# Side-chain choices in a nanobody against a putative uroporphyrin-III C-methyltransferase

The target is a bacterial putative uroporphyrin-III C-methyltransferase.

Target sequence: MPIKIKRVYEKPSRDDGYRVLVDRLWPRGIKKEELKFSEWPKVICPSTELRKEFGHKPEKFGMFRTEYKKELKSAEAHDKLAELAERAQDGNVTLLYAARDEEINHAIVLKEVLDKL

Starting nanobody, numbered sequentially rather than by an antibody scheme: QVQLQESGGGLVQPGGSLRLSCAASGFTFSKNIMYWVRQAPEKGLEWVSTISFSGKSKYYKDSVKGRFTVSRDNAKNTLYLQMNSLKPEDAAQYYCATSQDIDQGWHLYRGQGTQVTVSS

This is the structural model for those sequences.
Amino acid sequence: MPIKIKRVYEKPSRDDGYRVLVDRLWPRGIKKEELKFSEWPKVICPSTELRKEFGHKPEKFGMFRTEYKKELKSAEAHDKLAELAERAQDGNVTLLYAARDEEINHAIVLKEVLDKL
Amino acid sequence: QVQLQESGGGLVQPGGSLRLSCAASGFTFSKNIMYWVRQAPEKGLEWVSTISFSGKSKYYKDSVKGRFTVSRDNAKNTLYLQMNSLKPEDAAQYYCATSQDIDQGWHLYRGQGTQVTVSS
């Protein structure tokens, strides 16, 4: 099954399945007990350094995408990605993110990587 | 192979308008974020605008906000830049561009460009 992505501020759906929070920092405006998620695997989130270098600048997304894919090749990140890809064969897996732009964000990159596994 | 062809440049007076087009082929246009960049003589490449793959999000360099509008037609594999209220400082070679991954990082592919000249 293809990996799904969804903003954390959208209403949960039964079709979301296994809900994975992929932001390194807790989403603004959501209390911890109010967000339903199955896992928060910080090892597959972008590093703090890469997030700062990107700085929400859309002209830097090409650099961000490539460098983030390199971070995802570490043994620990790869093992987590393989586990999520295997889960997606048996049911829905939805990546949850906070970024306002639904097309220029790290969850789009994660989906691309996971869908090719 | 990524292929990009810009058109629509020309000579206009200050305050004039131009509409640039970019025909794209050799990649899945609708799955790629697109850019407009420009280069004036003896200057480096300058980012002008970014548009998300659906066109839902559009971003502009501060100096062109309110004067330039980026758009795309994914059915025609075409990117556009409407330039209004042109100023002499907008004169440059304009390129459409997209990034692609390569073995050692990423590369910004661009076409041959189209010249915009602003003079009285």
């Amino acid at each position: 099954m293809p990996i799904k992505i969804k903003r954390v501020y959208e209403k949960p759906s039964r079709d979301d399945g296994y809900r994975v929070l992929v932001d390194r920092l807790w989403p603004r405006g959501i209390k911890k007990e109010e967000l339903k998620f199955s896992e928060w695997p910080k090892v597959i989130c972008p590093s703090t350094e890469l997030r700062k270098e990107f700085g929400h600048k859309p002209e830097k997304f090409g650099m961000f995408r490539t460098e983030y894919k390199k971070e995802l090749k570490s043994a620990e990140a790869h093992d987590k990605l393989a586990e999520l890809a295997e889960r997606a064969q048996d049911g829905n897996v939805t990546l949850l993110y906070a970024a306002r732009d639904e097309e220029i964000n790290h969850a789009i990159v994660l989906k691309e990587v996971l869908d090719k596994l | 192979q990524v292929q990009l062809q810009e058109s629509g440049g020309g000579l206009v007076q200050p305050g004039g308008s131009l509409r640039l087009s970019c025909a794209a082929s050799g990649f899945t246009f609708s799955k790629n974020i697109m850019y407009w960049v420009r280069q004036a003589p003896e200057k480096g490449l300058e980012w002008v605008s970014t548009i998300s793959f659906s066109g839902k999000s559009k971003y502009y360099k501060d100096s062109v906000k309110g004067r330039f509008t980026v758009s795309r037609d994914n059915a025609k594999n075409t990117l556009y830049l409407q330039m209004n209220s042109l100023k002499p400082e907008d004169a440059a070679q304009y390129y459409c561009a997209t990034s692609q991954d390569i073995d050692q990082g990423w590369h910004l592919y661009r076409g041959q460009g189209t010249q915009v000249t602003v003079s009285s």

Every structure and outcome described here is a computed prediction, and none comes from a binding measurement.

## The aromatic contacts

The first mutant, Y35F in CDR1, gives a predicted loss relative to the starting design. Binder Y35 rests against target E59, whereas the phenylalanine version cannot be placed reliably on the target. Only a hydroxyl is removed, which suggests that this group matters, although the starting contacts do not show why.

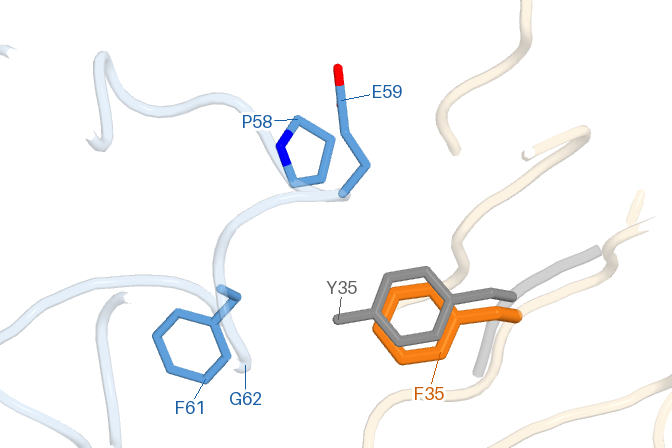
Y35F near target P58, E59, F61 and G62, with the old side chain in gray, the new one in orange and target residues in blue. Each close-up shows one of several predicted models, with close polar atoms joined by dashes; a bond that most other predictions lack is treated as absent in the text.

Y35K, at the same position, brings a large predicted loss. Lysine could in principle pair with target E59, but no dependable model of the complex emerges. A flexible, charged chain is probably a poor replacement for the flat tyrosine ring, and Y35 stays.

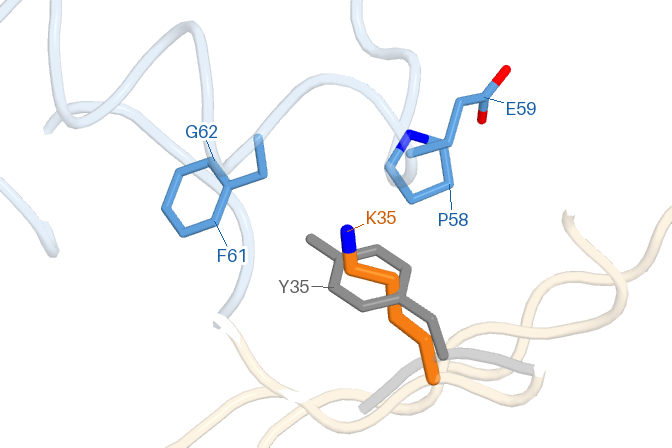
Y35K beside target P58, E59, F61 and G62.

In CDR3, W106Y yields a predicted gain and becomes the best design so far. Tyrosine covers the same helical patch as tryptophan, made of target G62, M63 and T66. Elsewhere, binder Y35 acquires a hydrogen bond to the backbone of target G62. The smaller ring may let the nanobody settle against the helix in a way that allows this bond.

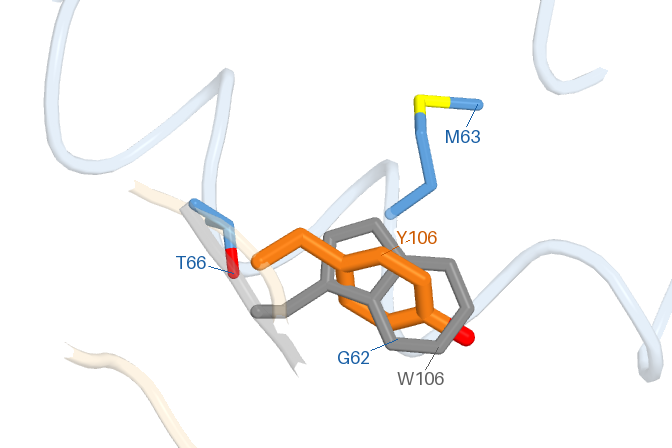
W106Y with target G62, M63 and T66.

Added to that design, Y59Q in CDR2 causes a large predicted loss and is set aside. Binder Y59 lies against target P58 and I104 and hydrogen-bonds to target D101. With glutamine, the binding arrangement becomes uncertain. An amide can form hydrogen bonds, but it presumably cannot supply the ring's broad nonpolar surface.

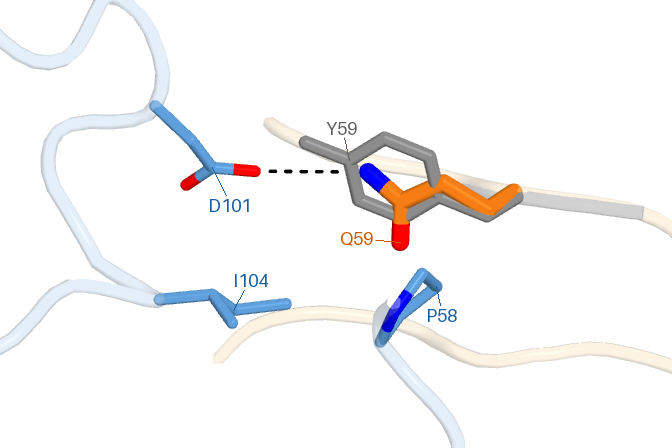
Y59Q near target P58, D101 and I104.

## CDR1 and CDR2 around target F61 and I104

A predicted gain follows from I33V in CDR1, which is carried forward alongside W106Y. Both isoleucine and valine contact the hydrophobic pair of target F61 and I104, so the contacts alone do not explain the difference. Valine is one carbon smaller and may fit the space with less crowding.

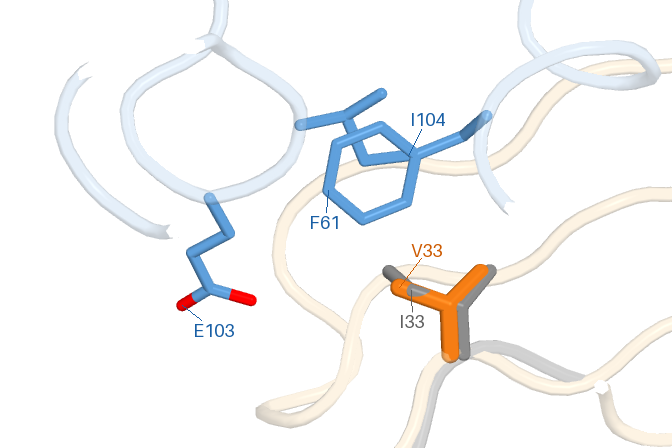
I33V with target F61, E103 and I104.

Y35K, now made in the I33V+W106Y background, again produces a large predicted loss. The tyrosine being replaced both touches target E59 and bonds to the backbone of target G62, and the lysine mutant has no well-defined position on the target. The same result in two backgrounds suggests that a complementary charge cannot stand in for the ring and its hydroxyl.

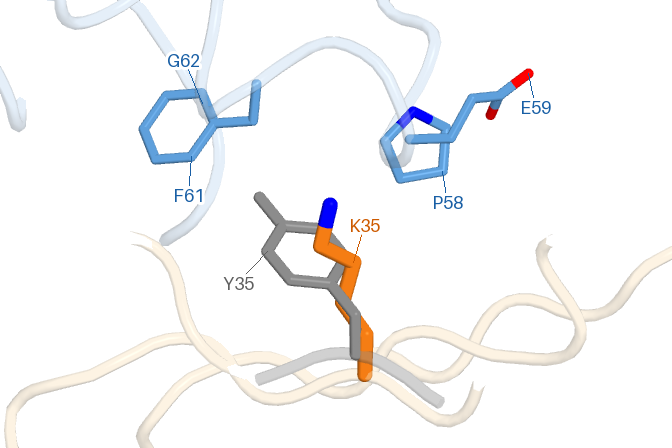
Y35K shown with target P58, E59, F61 and G62.

For Y59I, the outcome is a large predicted loss. Isoleucine is hydrophobic, which might suit target P58 and I104, but it is shorter than tyrosine and has no hydroxyl to offer target D101. The complex cannot be modelled with confidence, so this explanation remains an inference.

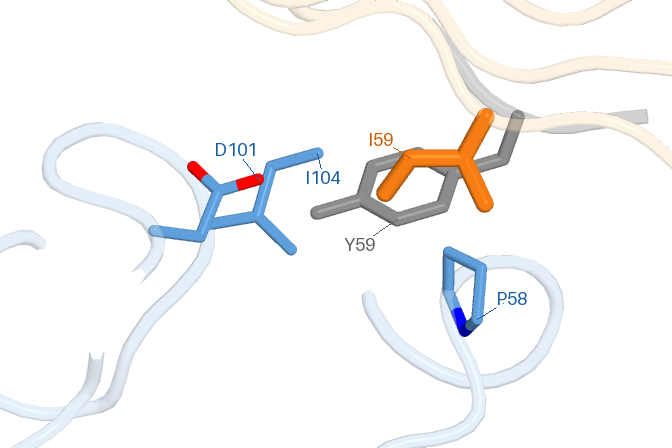
Y59I beside target P58, D101 and I104.

The CDR2 substitution S52F also leads to a large predicted loss. Binder S52 sits against target E103 and I104 and hydrogen-bonds to the glutamate. Phenylalanine leaves the nanobody without a reliable placement, probably because it removes the hydroxyl and forces a bulky ring into a tight space.

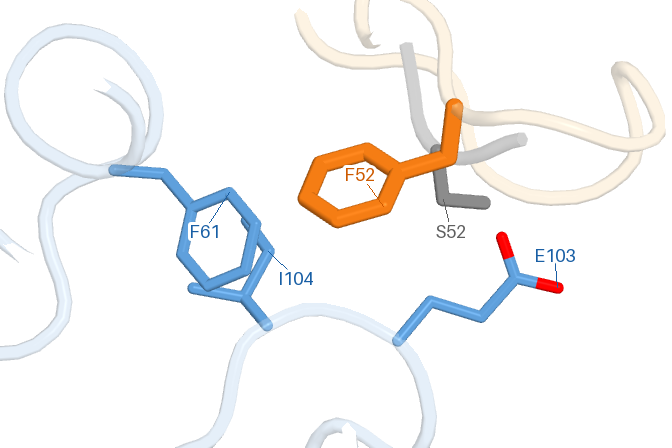
S52F near target F61, E103 and I104.

Y59S results in a large predicted loss, leaving I33V+W106Y as the best design so far. Serine keeps a hydroxyl but is probably too short to reach target D101 or to cover P58 and I104, and no trustworthy bound structure is obtained. Taken together, glutamine, isoleucine and serine suggest that position 59 needs tyrosine's combination of reach, flat surface and polar tip.

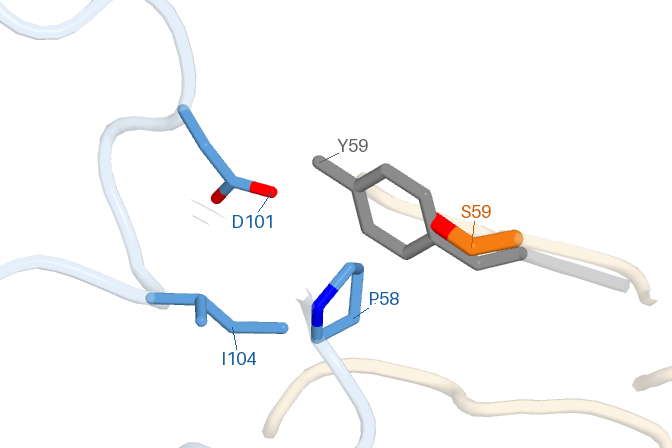
Y59S with target P58, D101 and I104.

## CDR3 along the target's helical surface

G105H gives a predicted gain and joins I33V+W106Y in the best design so far. Glycine only grazes target T66 and K70, and histidine makes just a light contact with T66. The clearer change is next door, where binder Q104 now lies against target K70 and K73 and forms a backbone hydrogen bond to K70. Replacing a flexible glycine may favor a loop shape that brings its neighbor onto the target, so the benefit appears to be indirect.

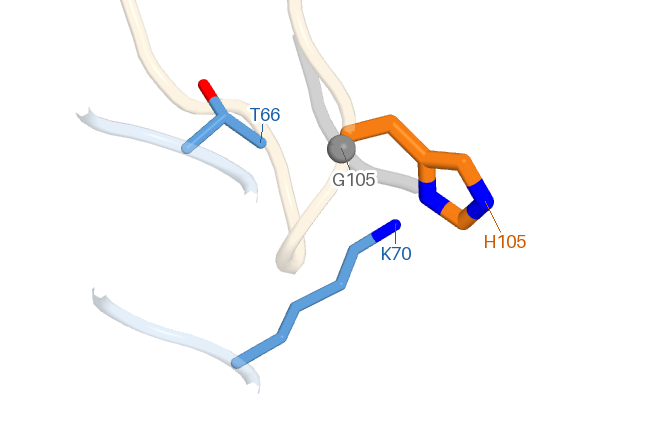
G105H beside target T66 and K70.

With Q104W, the prediction is essentially unchanged, and glutamine is retained. Tryptophan keeps the backbone hydrogen bond to target K70 and the contact with K73, while its packing shifts from K70 to K69. A backbone bond does not require a particular side chain, and either residue seems able to lie along these lysines.

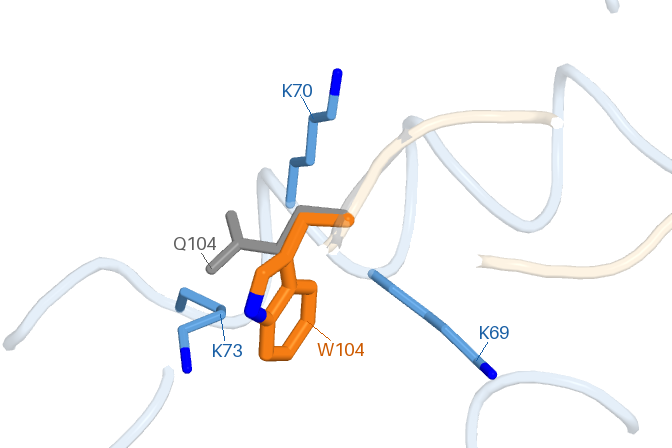
Q104W with target K69, K70 and K73.

S99D comes out as a predicted loss and is not kept. Serine scarcely reaches target G62, whereas aspartate presses against it and forms a salt bridge with target R65. However, binder Y35 loses its packing against target E59, and binder D101 loses its packing against target T66. The new ion pair may cost more in disturbed contacts than it returns, especially as binder D101 already pairs with R65.

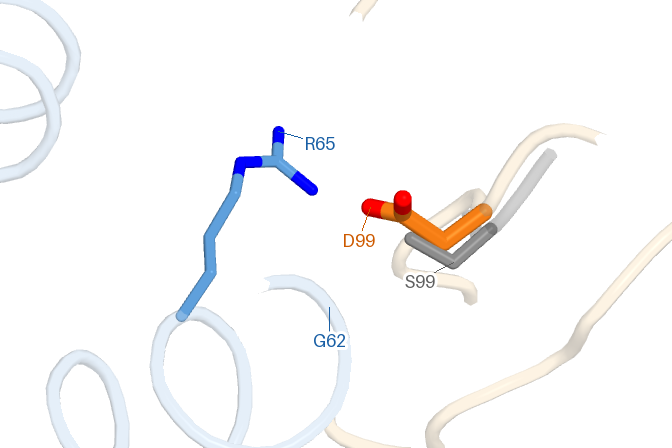
S99D near target G62 and R65.

## CDR2 at the target's acidic loop

K56R makes no appreciable predicted difference, so lysine stays. Either side chain forms a salt bridge with target E102, which suggests that the positive charge matters more than the group carrying it. Binder Q104 loses its packing against target K70 in this mutant, with little apparent net effect.

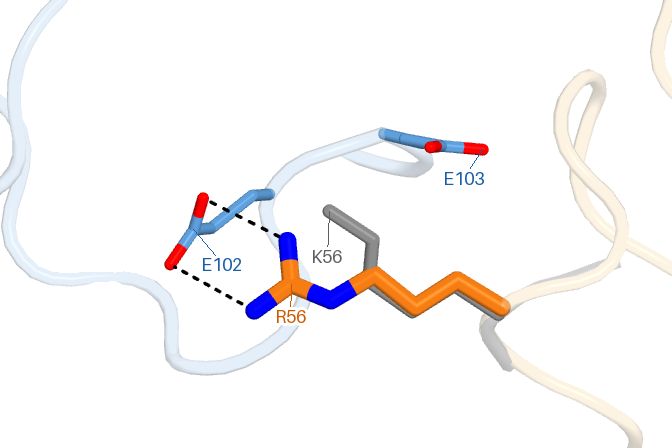
K56R beside target E102 and E103.

The S54R mutant is predicted to be about level with the best design so far and is not carried forward. Serine hydrogen-bonds to target E103 through both its backbone and its side chain. Arginine preserves the backbone bond and exchanges the other for packing and a salt bridge, while binder K56 also comes to rest against E103. The cost of ordering and partly desolvating a long, charged side chain may cancel these additions.

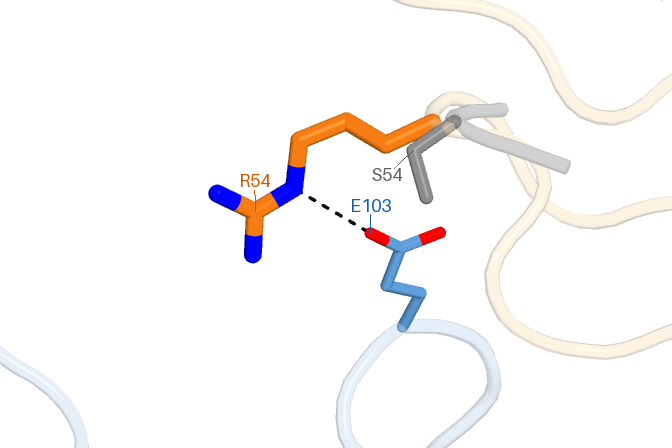
S54R with target E103.

A predicted loss accompanies F53R, and phenylalanine remains. Its ring lies across target E103 and I108, whereas arginine retains only the backbone hydrogen bond to E103. Even beside an acidic loop, this position seems to benefit more from nonpolar packing than from positive charge.

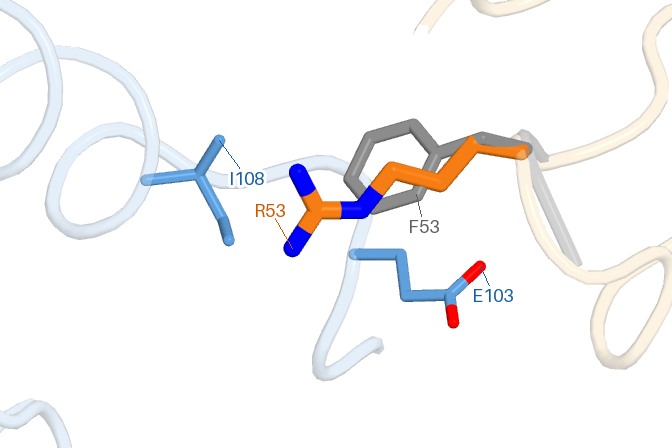
F53R near target E103 and I108.

S54D incurs a large predicted loss and is discarded. It replaces a hydroxyl bonded to target E103 with a carboxylate, and the mutant's position on the target becomes unclear. Since the much larger arginine is tolerated here, repulsion between negative charges is a likelier cause than size.

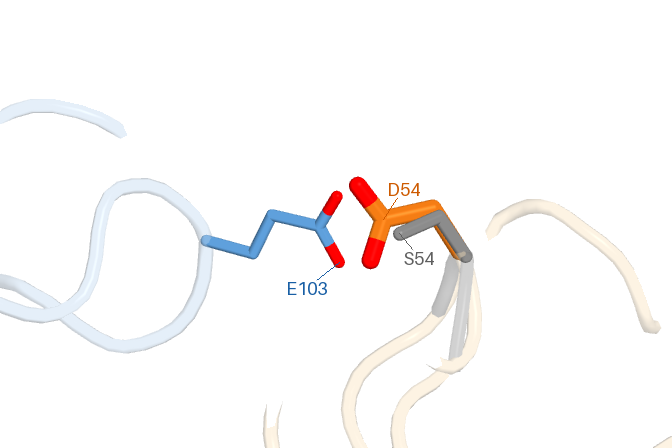
S54D beside target E103, with the mutant laid onto the earlier design's pose.

## The interface as a whole

The best design overall is I33V+G105H+W106Y. It shows a large predicted gain over the starting nanobody, and its interface is modelled with confidence.

Final sequence: QVQLQESGGGLVQPGGSLRLSCAASGFTFSKNVMYWVRQAPEKGLEWVSTISFSGKSKYYKDSVKGRFTVSRDNAKNTLYLQMNSLKPEDAAQYYCATSQDIDQHYHLYRGQGTQVTVSS

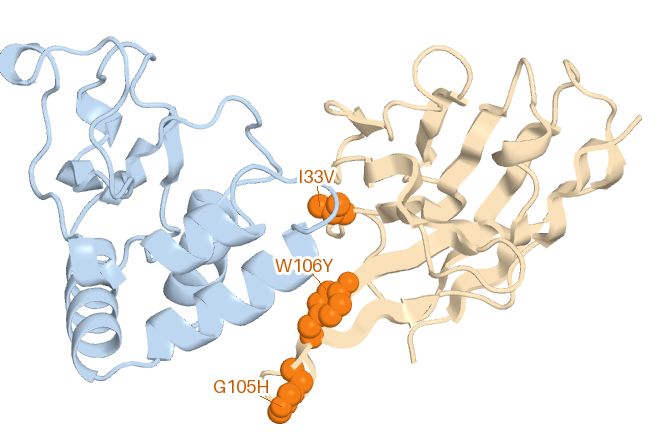
The whole final complex, with the target in pale blue, the binder in pale orange and the side chains that differ from the start as orange spheres.

The predictions favor tyrosine at binder positions 35 and 59, where each combines packing with a hydrogen bond, to the target's G62 backbone and to target D101 respectively. Two other packing sites prefer the smaller of the residues compared: valine at 33 against target F61 and I104, and tyrosine at 106 against target G62, M63 and T66.

At the target's acidic loop, the favored binder has a small hydrogen-bonding residue at 52, phenylalanine at 53 reaching target I108, serine or arginine at 54, and lysine or arginine at 56 facing target E102. Along the helical surface, histidine is preferred to glycine at 105, apparently because it helps position 104, where glutamine and tryptophan serve about equally. Binder D101 pairs with target R65 and K69 in the model, although no mutant tests its importance.

The predictions argue against replacing Y35 or Y59, adding a bulky ring at 52, trading the ring at 53 for a charge, or placing aspartate at 54 or 99. Against this target, they favor preserving close packing and existing hydrogen bonds over adding new charge pairs.